# Side-chain chemistry at the surface of a Brevundimonas transcriptional regulator

A binder at this site must cover greasy side chains without stranding the charged groups beside them, since burying a charge without a partner is costly. The target is a helix-turn-helix transcriptional regulator from Brevundimonas, possibly a single domain of it, and the binder is an 89-residue minibinder.

Target sequence: MDVSALRQELGLSLGEFAAKVGLTSRGHMSEIERGLTQPSVRVAIEIEKLSAGRLPAASLNDDVALIEKFRGLQ

Starting binder: SKAEQVKQPLKDFRKLGARIARKYAQAGEDVDSVVKLIKDAAADMVKNLAKTPEAKAVAKKQVALLNKALALLVASGGEADVSAIDNSD

Modelled complex:
Amino acid sequence: MDVSALRQELGLSLGEFAAKVGLTSRGHMSEIERGLTQPSVRVAIEIEKLSAGRLPAASLNDDVALIEKFRGLQ
Amino acid sequence: SKAEQVKQPLKDFRKLGARIARKYAQAGEDVDSVVKLIKDAAADMVKNLAKTPEAKAVAKKQVALLNKALALLVASGGEADVSAIDNSD
Repeated sequence: MDVSALRQELGLSLGEFAAKVGLTSRGHMSEIERGLTQPSVRVAIEIEKLSAGRLPAASLNDDVALIEKFRGLQ
Repeated sequence: SKAEQVKQPLKDFRKLGARIARKYAQAGEDVDSVVKLIKDAAADMVKNLAKTPEAKAVAKKQVALLNKALALLVASGGEADVSAIDNSD
């Protein structure tokens, strides 16, 4: 699953999806969907919540990925 | 040693956590989300690494050092020098 697939599943426009995840810019949301920029930690977490965990924040933001890598090292 | 097997991963993590927290504290965005994520990750690491009372005491010290560094970085907008904490055992 990617961000575009999640938005399509929810039947949301770019603007509606942006609002749900705490973005004010449709253009910023489009860049995130296209993989041109990473969402912030806060937005990445909101996308994960909206996906019910199917789209992990670690897959969207490199700092989250680094933190989660340590969490998984046991 | 078993103590070192608990201490070193948590020490490495708290240094990483402080570096990431500094970045977001200086940017002035996402600080609360980042701090929460770091603290939650540390708690999970403690749960998975520290199985004996001795190991738990070692882990508790590392979490205390983490929380001290994070508090200083948040309060200072990322400007505090936390190297003494980073170098602590």

The target presents nonpolar V41, I45, V64, L66, I67 and F70 among charged R42, D63, E68 and R71, all in helices, with S40, L73 and Q74 in loops. The binder meets them with its first two helices and the connecting loop.

All structures and binding changes here are computed, not measured. Each step makes one or two replacements in the parent sequence, meaning the best design up to that point.

## 1. L16→F

Judged against the parent sequence, the L16→F variant's predicted hold on the target is looser. In helix 1, leucine rests against target L66 and F70. Phenylalanine also reaches target I67, but binder I20 loses that residue and binder M45 loses F70. The larger ring seems to displace its neighbours, so L16 stays.

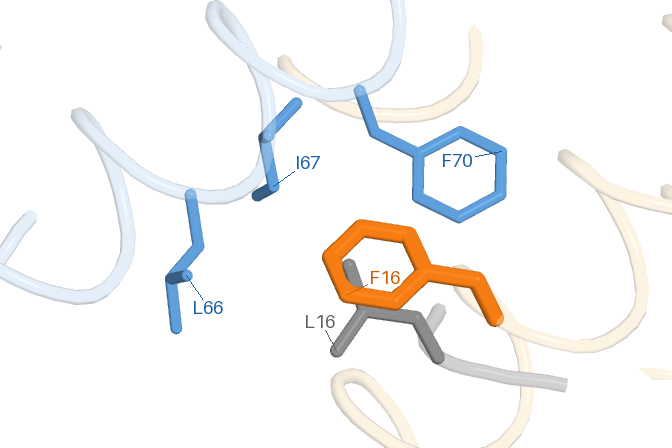
L16→F beside target L66, I67 and F70, with the old side chain gray, the new one orange and target residues blue. Each close-up shows one of several predicted models, with close polar atoms joined by dashes; a bond that most other predictions lack is treated as absent in the text.

## 2. K23→P and D44→Y

By the model's reckoning, the K23→P, D44→Y variant is a weaker binder than the parent sequence. Proline, a poor fit within helices, removes helix 1's salt bridge to target D63. Tyrosine in helix 2 still lies against target R71 but cannot pair with its charge. Either loss could be responsible, and neither replacement is kept.

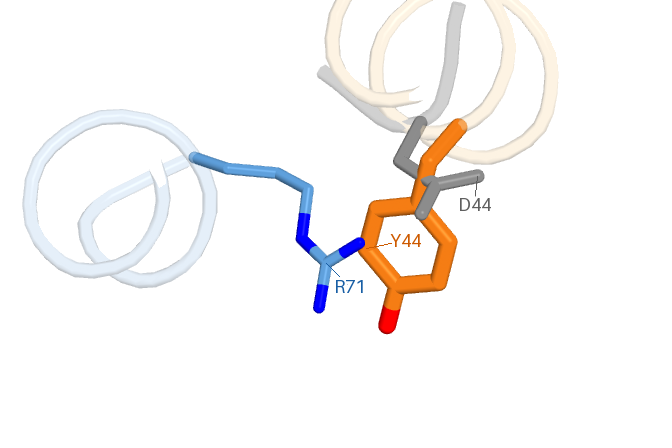
D44→Y beside target R71.

## 3. D12→W and D30→Y

The interaction made by the D12→W, D30→Y variant is predicted to keep roughly the strength of the parent sequence. Tryptophan in helix 1 loses aspartate's contact with target F70. In the loop, tyrosine still touches target R42 but gives up the salt bridge and the hydrogen bonds to target S40, V41 and R42. Both aspartates appear dispensable here, though the parent sequence stands.

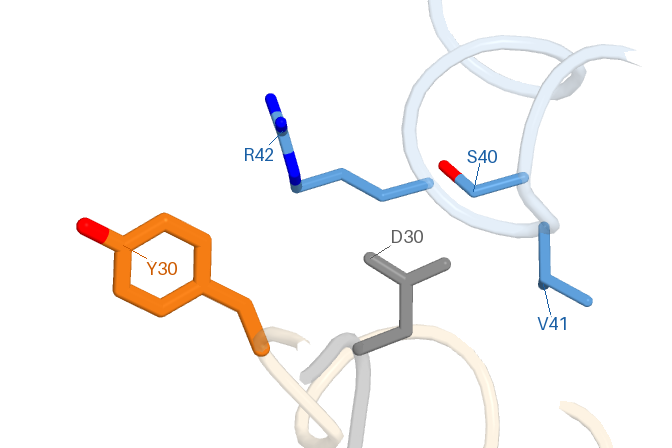
D30→Y beside target S40, V41 and R42.

## 4. P9→I

With P9→I, the modelled hold on the target is firmer than that of the parent sequence. Proline only grazes target F70, and isoleucine grazes both F70 and L73. Such light contact explains little; relieving helix 1 of a proline may matter more. I9 is carried forward.

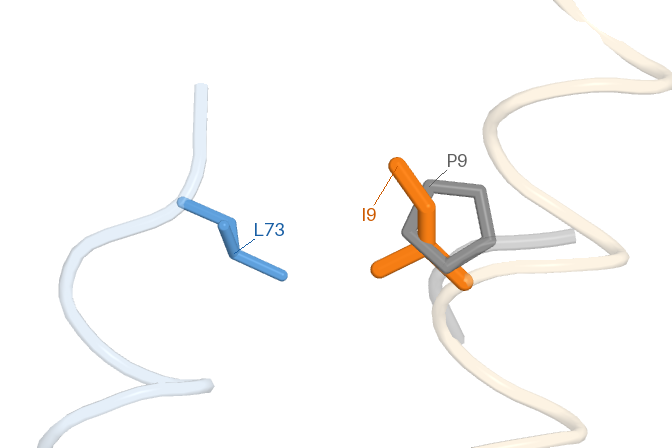
P9→I beside target L73.

## 5. R19→K and M45→I

The model rates the R19→K, M45→I variant a weaker binder than the parent sequence. Lysine loses arginine's faint contact from helix 1 to target L66. In helix 2, isoleucine keeps target F70 but trades R71 for Q74, and binder A41 also loses R71. Flexible methionine may fit better than a branched residue, although the replacements are not separated. Both are dropped.

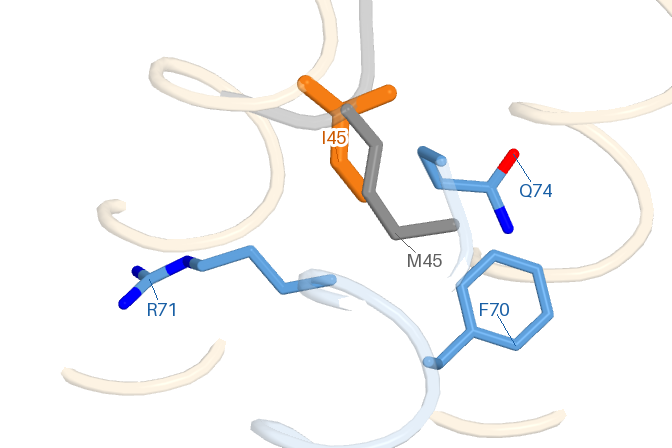
M45→I beside target F70, R71 and Q74.

## 6. V34→A

The computed interaction of the V34→A variant loses strength against the parent sequence. Valine in helix 2 sits against target V41, which alanine scarcely reaches. Binder D30 also loses its hydrogen bonds to the target backbone as binder Y24 rearranges. Removing two methyl groups probably leaves this corner underfilled, and V34 is retained.

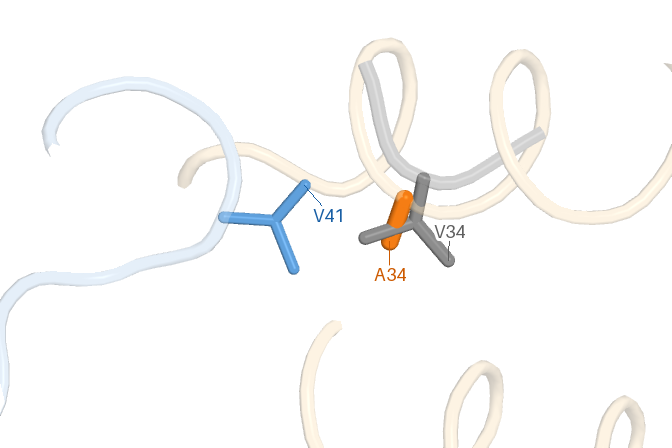
V34→A beside target V41.

## 7. D30→E and S33→F

Relative to the parent sequence, the D30→E, S33→F variant's predicted hold is neither firmer nor looser. Glutamate keeps the bonds to target S40 and the R42 side chain but loses those to the backbone. Phenylalanine in helix 2 extends serine's contact with target R42 to V41 and I45, while binder Y24 leaves target D63. Gains and losses may cancel, and the pair is not adopted.

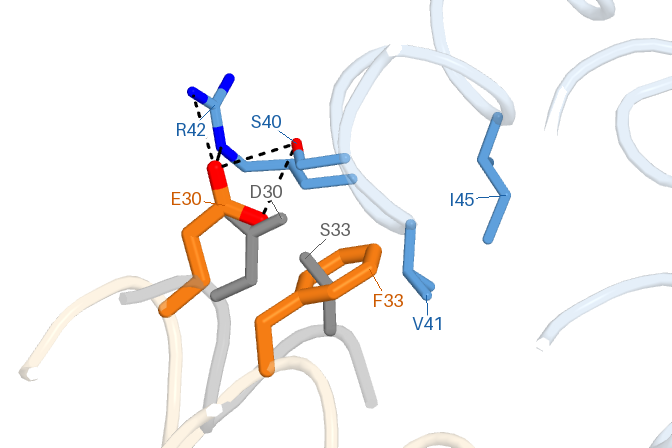
D30→E and S33→F beside target S40, V41, R42 and I45.

## 8. Y24→E and K68→L

By the model's estimate, the Y24→E, K68→L variant is a stronger binder than the parent sequence. Tyrosine in helix 1 touches target V41 and hydrogen-bonds to D63. Glutamate lies against target S40 and V41 and takes over from binder D30 in bonding to the backbone of V41 and R42. Binder E29 gains a salt bridge to R42.

These backbone groups begin a target helix, where exposed amides suit a carboxylate. Position 68, in helix 3, has no steady target contact before or after, so E24 is the likelier cause, though it is not isolated. Both replacements are carried forward.

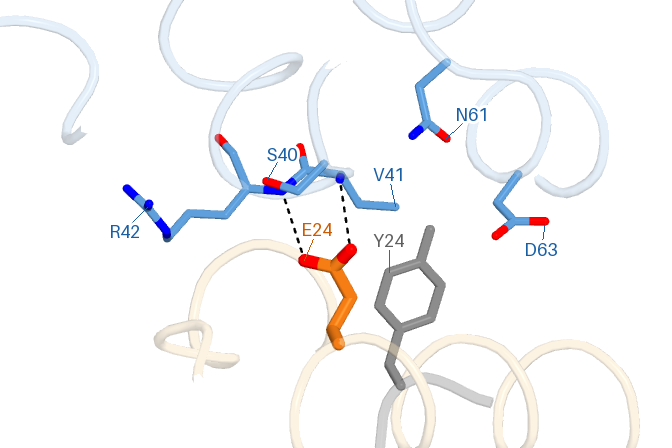
Y24→E beside target S40, V41, R42, N61 and D63.

## 9. E24→D and A41→I

The modelled interaction of the E24→D, A41→I variant loses much strength against the parent sequence. No reliable pose emerges, so new contacts cannot be read. Aspartate may be too short to reach the target backbone, or isoleucine too bulky where helix 2's alanine meets target R71. Both are discarded.

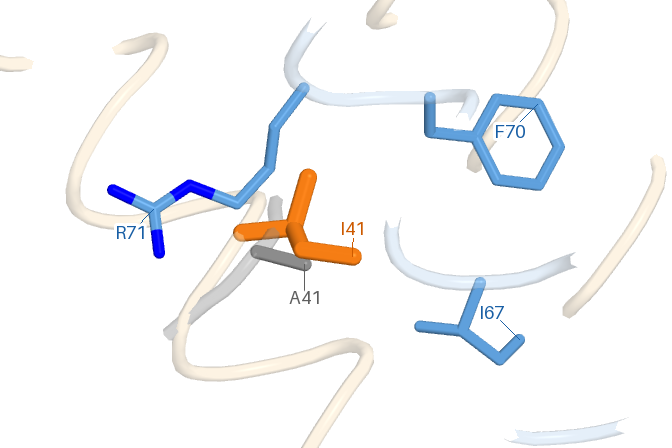
A41→I beside target I67, F70 and R71.

## 10. V34→I and A41→W

Compared with the parent sequence, the V34→I, A41→W variant's predicted hold is far looser. Both replacements enlarge helix 2 side chains that already touch the target, at V41 and R71 respectively. Crowding is plausible, but the model finds no trustworthy arrangement to confirm it. The parent sequence remains.

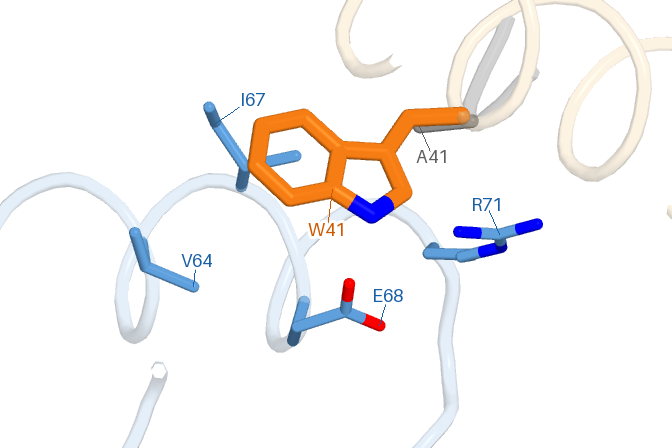
A41→W, superimposed on the earlier design's pose, beside target V64, I67, E68 and R71.

## 11. F13→L and L37→E

The model makes the F13→L, L37→E variant a much weaker binder than the parent sequence. Its placement is uncertain. In the parent, F13 of helix 1 covers target I67 and F70, and L37 of helix 2 covers V64 and I67. Shrinking one and charging the other probably undermines this hydrophobic centre. Neither is kept.

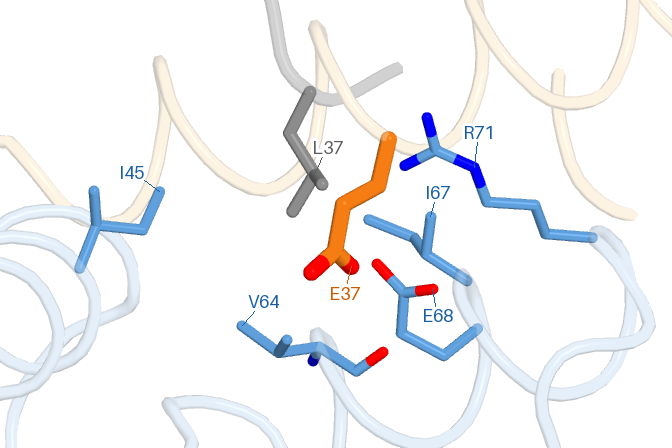
L37→E, superimposed on the earlier design's pose, beside target I45, V64, I67, E68 and R71.

## 12. D12→V and V34→I

The interaction made by the D12→V, V34→I variant is predicted to fall far below that of the parent sequence. Position 12 still touches target F70 and position 34 target V41, so the contacts do not explain the drop. Suspicion falls on I34, which also appears in step 10, but it is never tested alone. Both are set aside.

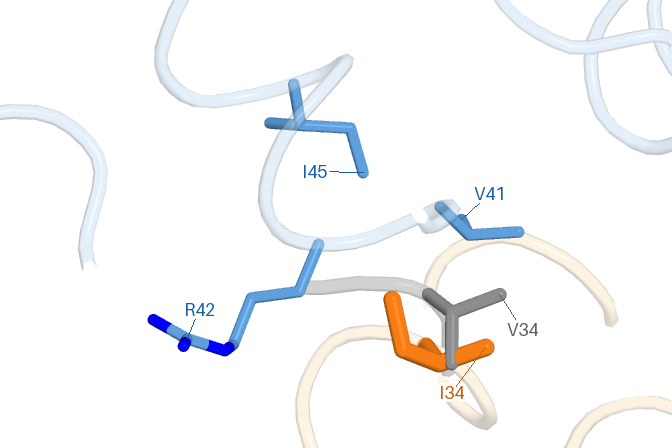
V34→I beside target V41, R42 and I45.

## 13. E24→Q

Judged against the parent sequence, the E24→Q variant's computed hold is far looser. Glutamine still touches target V41 but loses S40 and the hydrogen bonds to the V41 and R42 backbone. Because the side chains are nearly the same size, the result points to glutamate's charged, hydrogen-bond-accepting tip. E24 stays.

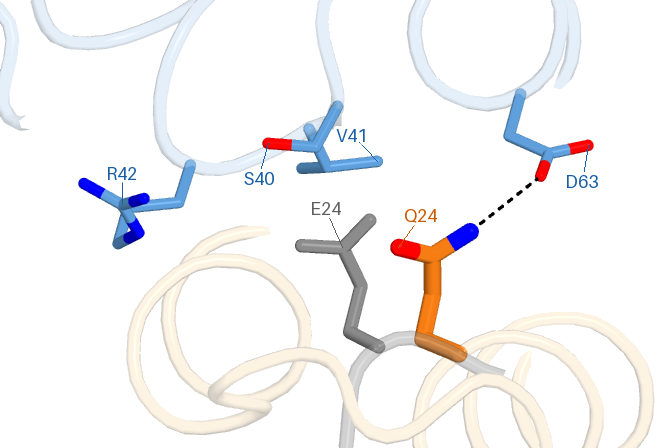
E24→Q beside target S40, V41, R42 and D63.

## 14. M45→F

By the model's reckoning, the M45→F variant is about as good a binder as the parent sequence. Phenylalanine keeps target F70 and loses R71, while binder I9 and A41 settle against F70 and binder D12 leaves it. The surroundings seem able to adjust to a ring. With no gain, methionine is retained.

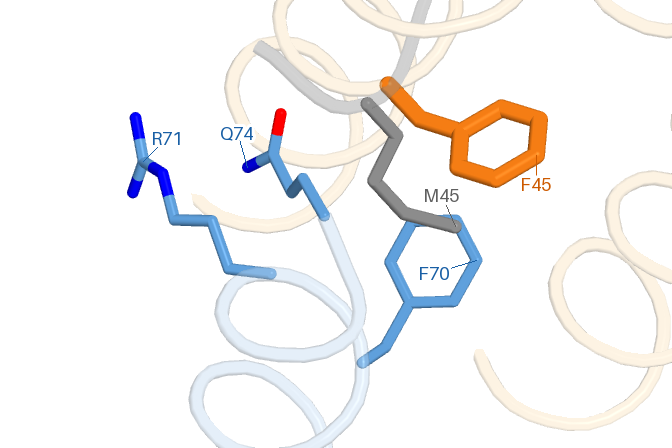
M45→F beside target F70, R71 and Q74.

## 15. K23→H and L37→I

The predicted interaction of the K23→H, L37→I variant is much weaker than that of the parent sequence. Histidine, shorter and mostly neutral, loses the salt bridge to target D63. Isoleucine keeps target I67 but exchanges V64 for I45, and binder E29 loses its salt bridge to target R42. Lost charge pairing and altered shape could both contribute. Neither replacement is kept.

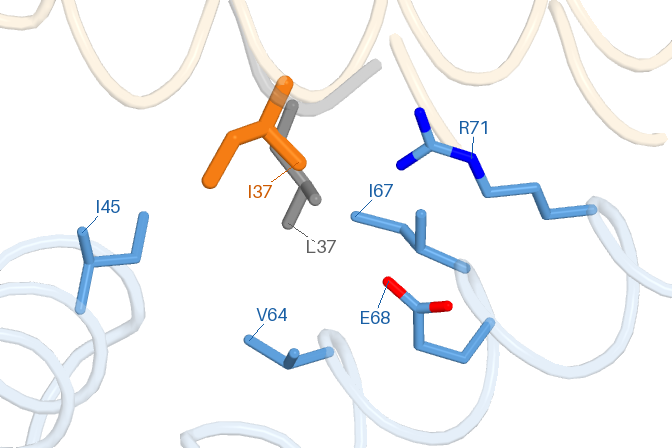
L37→I beside target I45, V64, I67, E68 and R71.

## 16. E24→Y and M45→I

Against the parent sequence, the E24→Y, M45→I variant's modelled hold is far looser. Tyrosine returns to target D63 and abandons the backbone bonds, and binder E29 loses target S40 and R42. Isoleucine again trades target R71 for Q74. The result agrees with steps 5 and 8 without apportioning the cost, and both replacements are dropped.

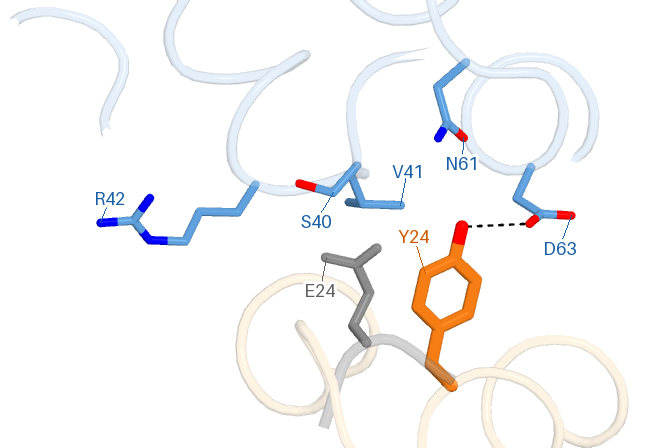
E24→Y beside target S40, V41, R42, N61 and D63.

## 17. D40→Q and A55→E

The model reckons the D40→Q, A55→E variant a stronger binder than the parent sequence. Position 40 in helix 2 only brushes target R71 before and after, and position 55 in helix 3 has no steady target contact. However, binder N48 gains a hydrogen bond to the R71 backbone. The effect may be indirect and cannot be assigned to either replacement. Both are carried forward.

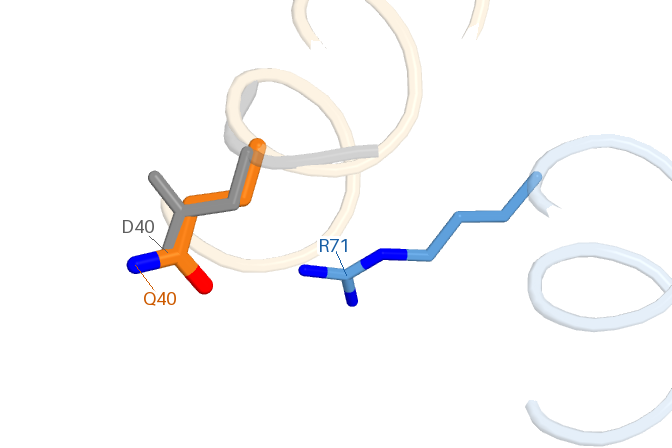
D40→Q beside target R71.

## 18. A41→Y

The computed interaction of the A41→Y variant loses much strength against the parent sequence. Alanine touches only target R71, whereas tyrosine also reaches I67 and E68, and binder N48 loses its backbone bond. Despite touching more, the ring probably props helix 2 away from the target, consistent with steps 9 and 10. A41 stays.

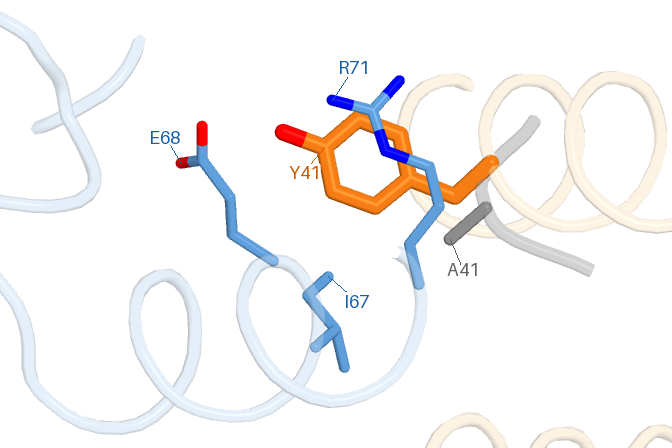
A41→Y beside target I67, E68 and R71.

## 19. F13→V and A41→T

Judged against the parent sequence, the F13→V, A41→T variant's predicted hold is far looser. Valine keeps target F70 but loses I67. Threonine reaches I67 and hydrogen-bonds to target R71, while binder M45 loses R71 and binder N48 loses target Q74. A cavity at position 13, crowding at position 41, or both could be responsible. Neither is kept.

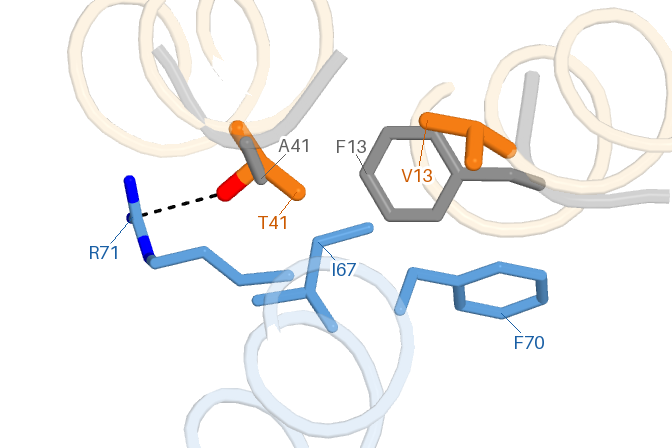
A41→T and F13→V beside target I67, F70 and R71.

## The resulting design

The best design comes from step 17 and carries P9→I, Y24→E, D40→Q, A55→E and K68→L. It is predicted to bind far more strongly than the starting binder, with a confidently modelled interface.

Final binder: SKAEQVKQILKDFRKLGARIARKEAQAGEDVDSVVKLIKQAAADMVKNLAKTPEEKAVAKKQVALLNLALALLVASGGEADVSAIDNSD

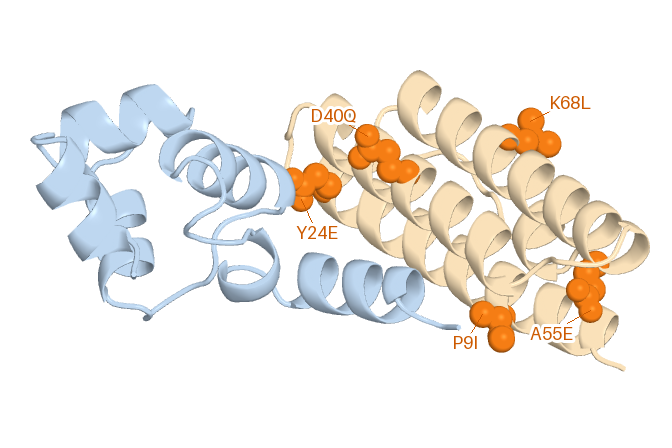
The final complex, with the target pale blue, the binder pale orange and side chains that differ from the start as orange spheres.

## What the target asks of a binder

The predictions favor a closely fitted hydrophobic centre, with binder F13, L16, I20, L37 and M45 over target V64, L66, I67 and F70. Position 16 prefers leucine to phenylalanine, whereas position 45 tolerates the ring. Valine suits position 34 against target V41, and position 41 is best left as alanine beside target R71, since every variant enlarging it fares much worse. Isoleucine is favored over proline at position 9.

Around this centre, the predictions favor glutamate at binder position 24, bonded to the backbone of target V41 and R42. They also support keeping the salt bridges from binder K23 to target D63 and from binder D44 to target R71, although these are only tested in paired replacements. Binder E29 pairs with target R42, and binder N48 bonds to the R71 backbone, but neither is varied. Positions 12, 30 and 33 appear more permissive.

The predictions argue most directly against bulk at binder positions 16 and 41, alanine at 34 and glutamine at 24. On paired evidence alone, they also discourage shrinking F13, charging L37, and placing isoleucine at 34, 37 or 45.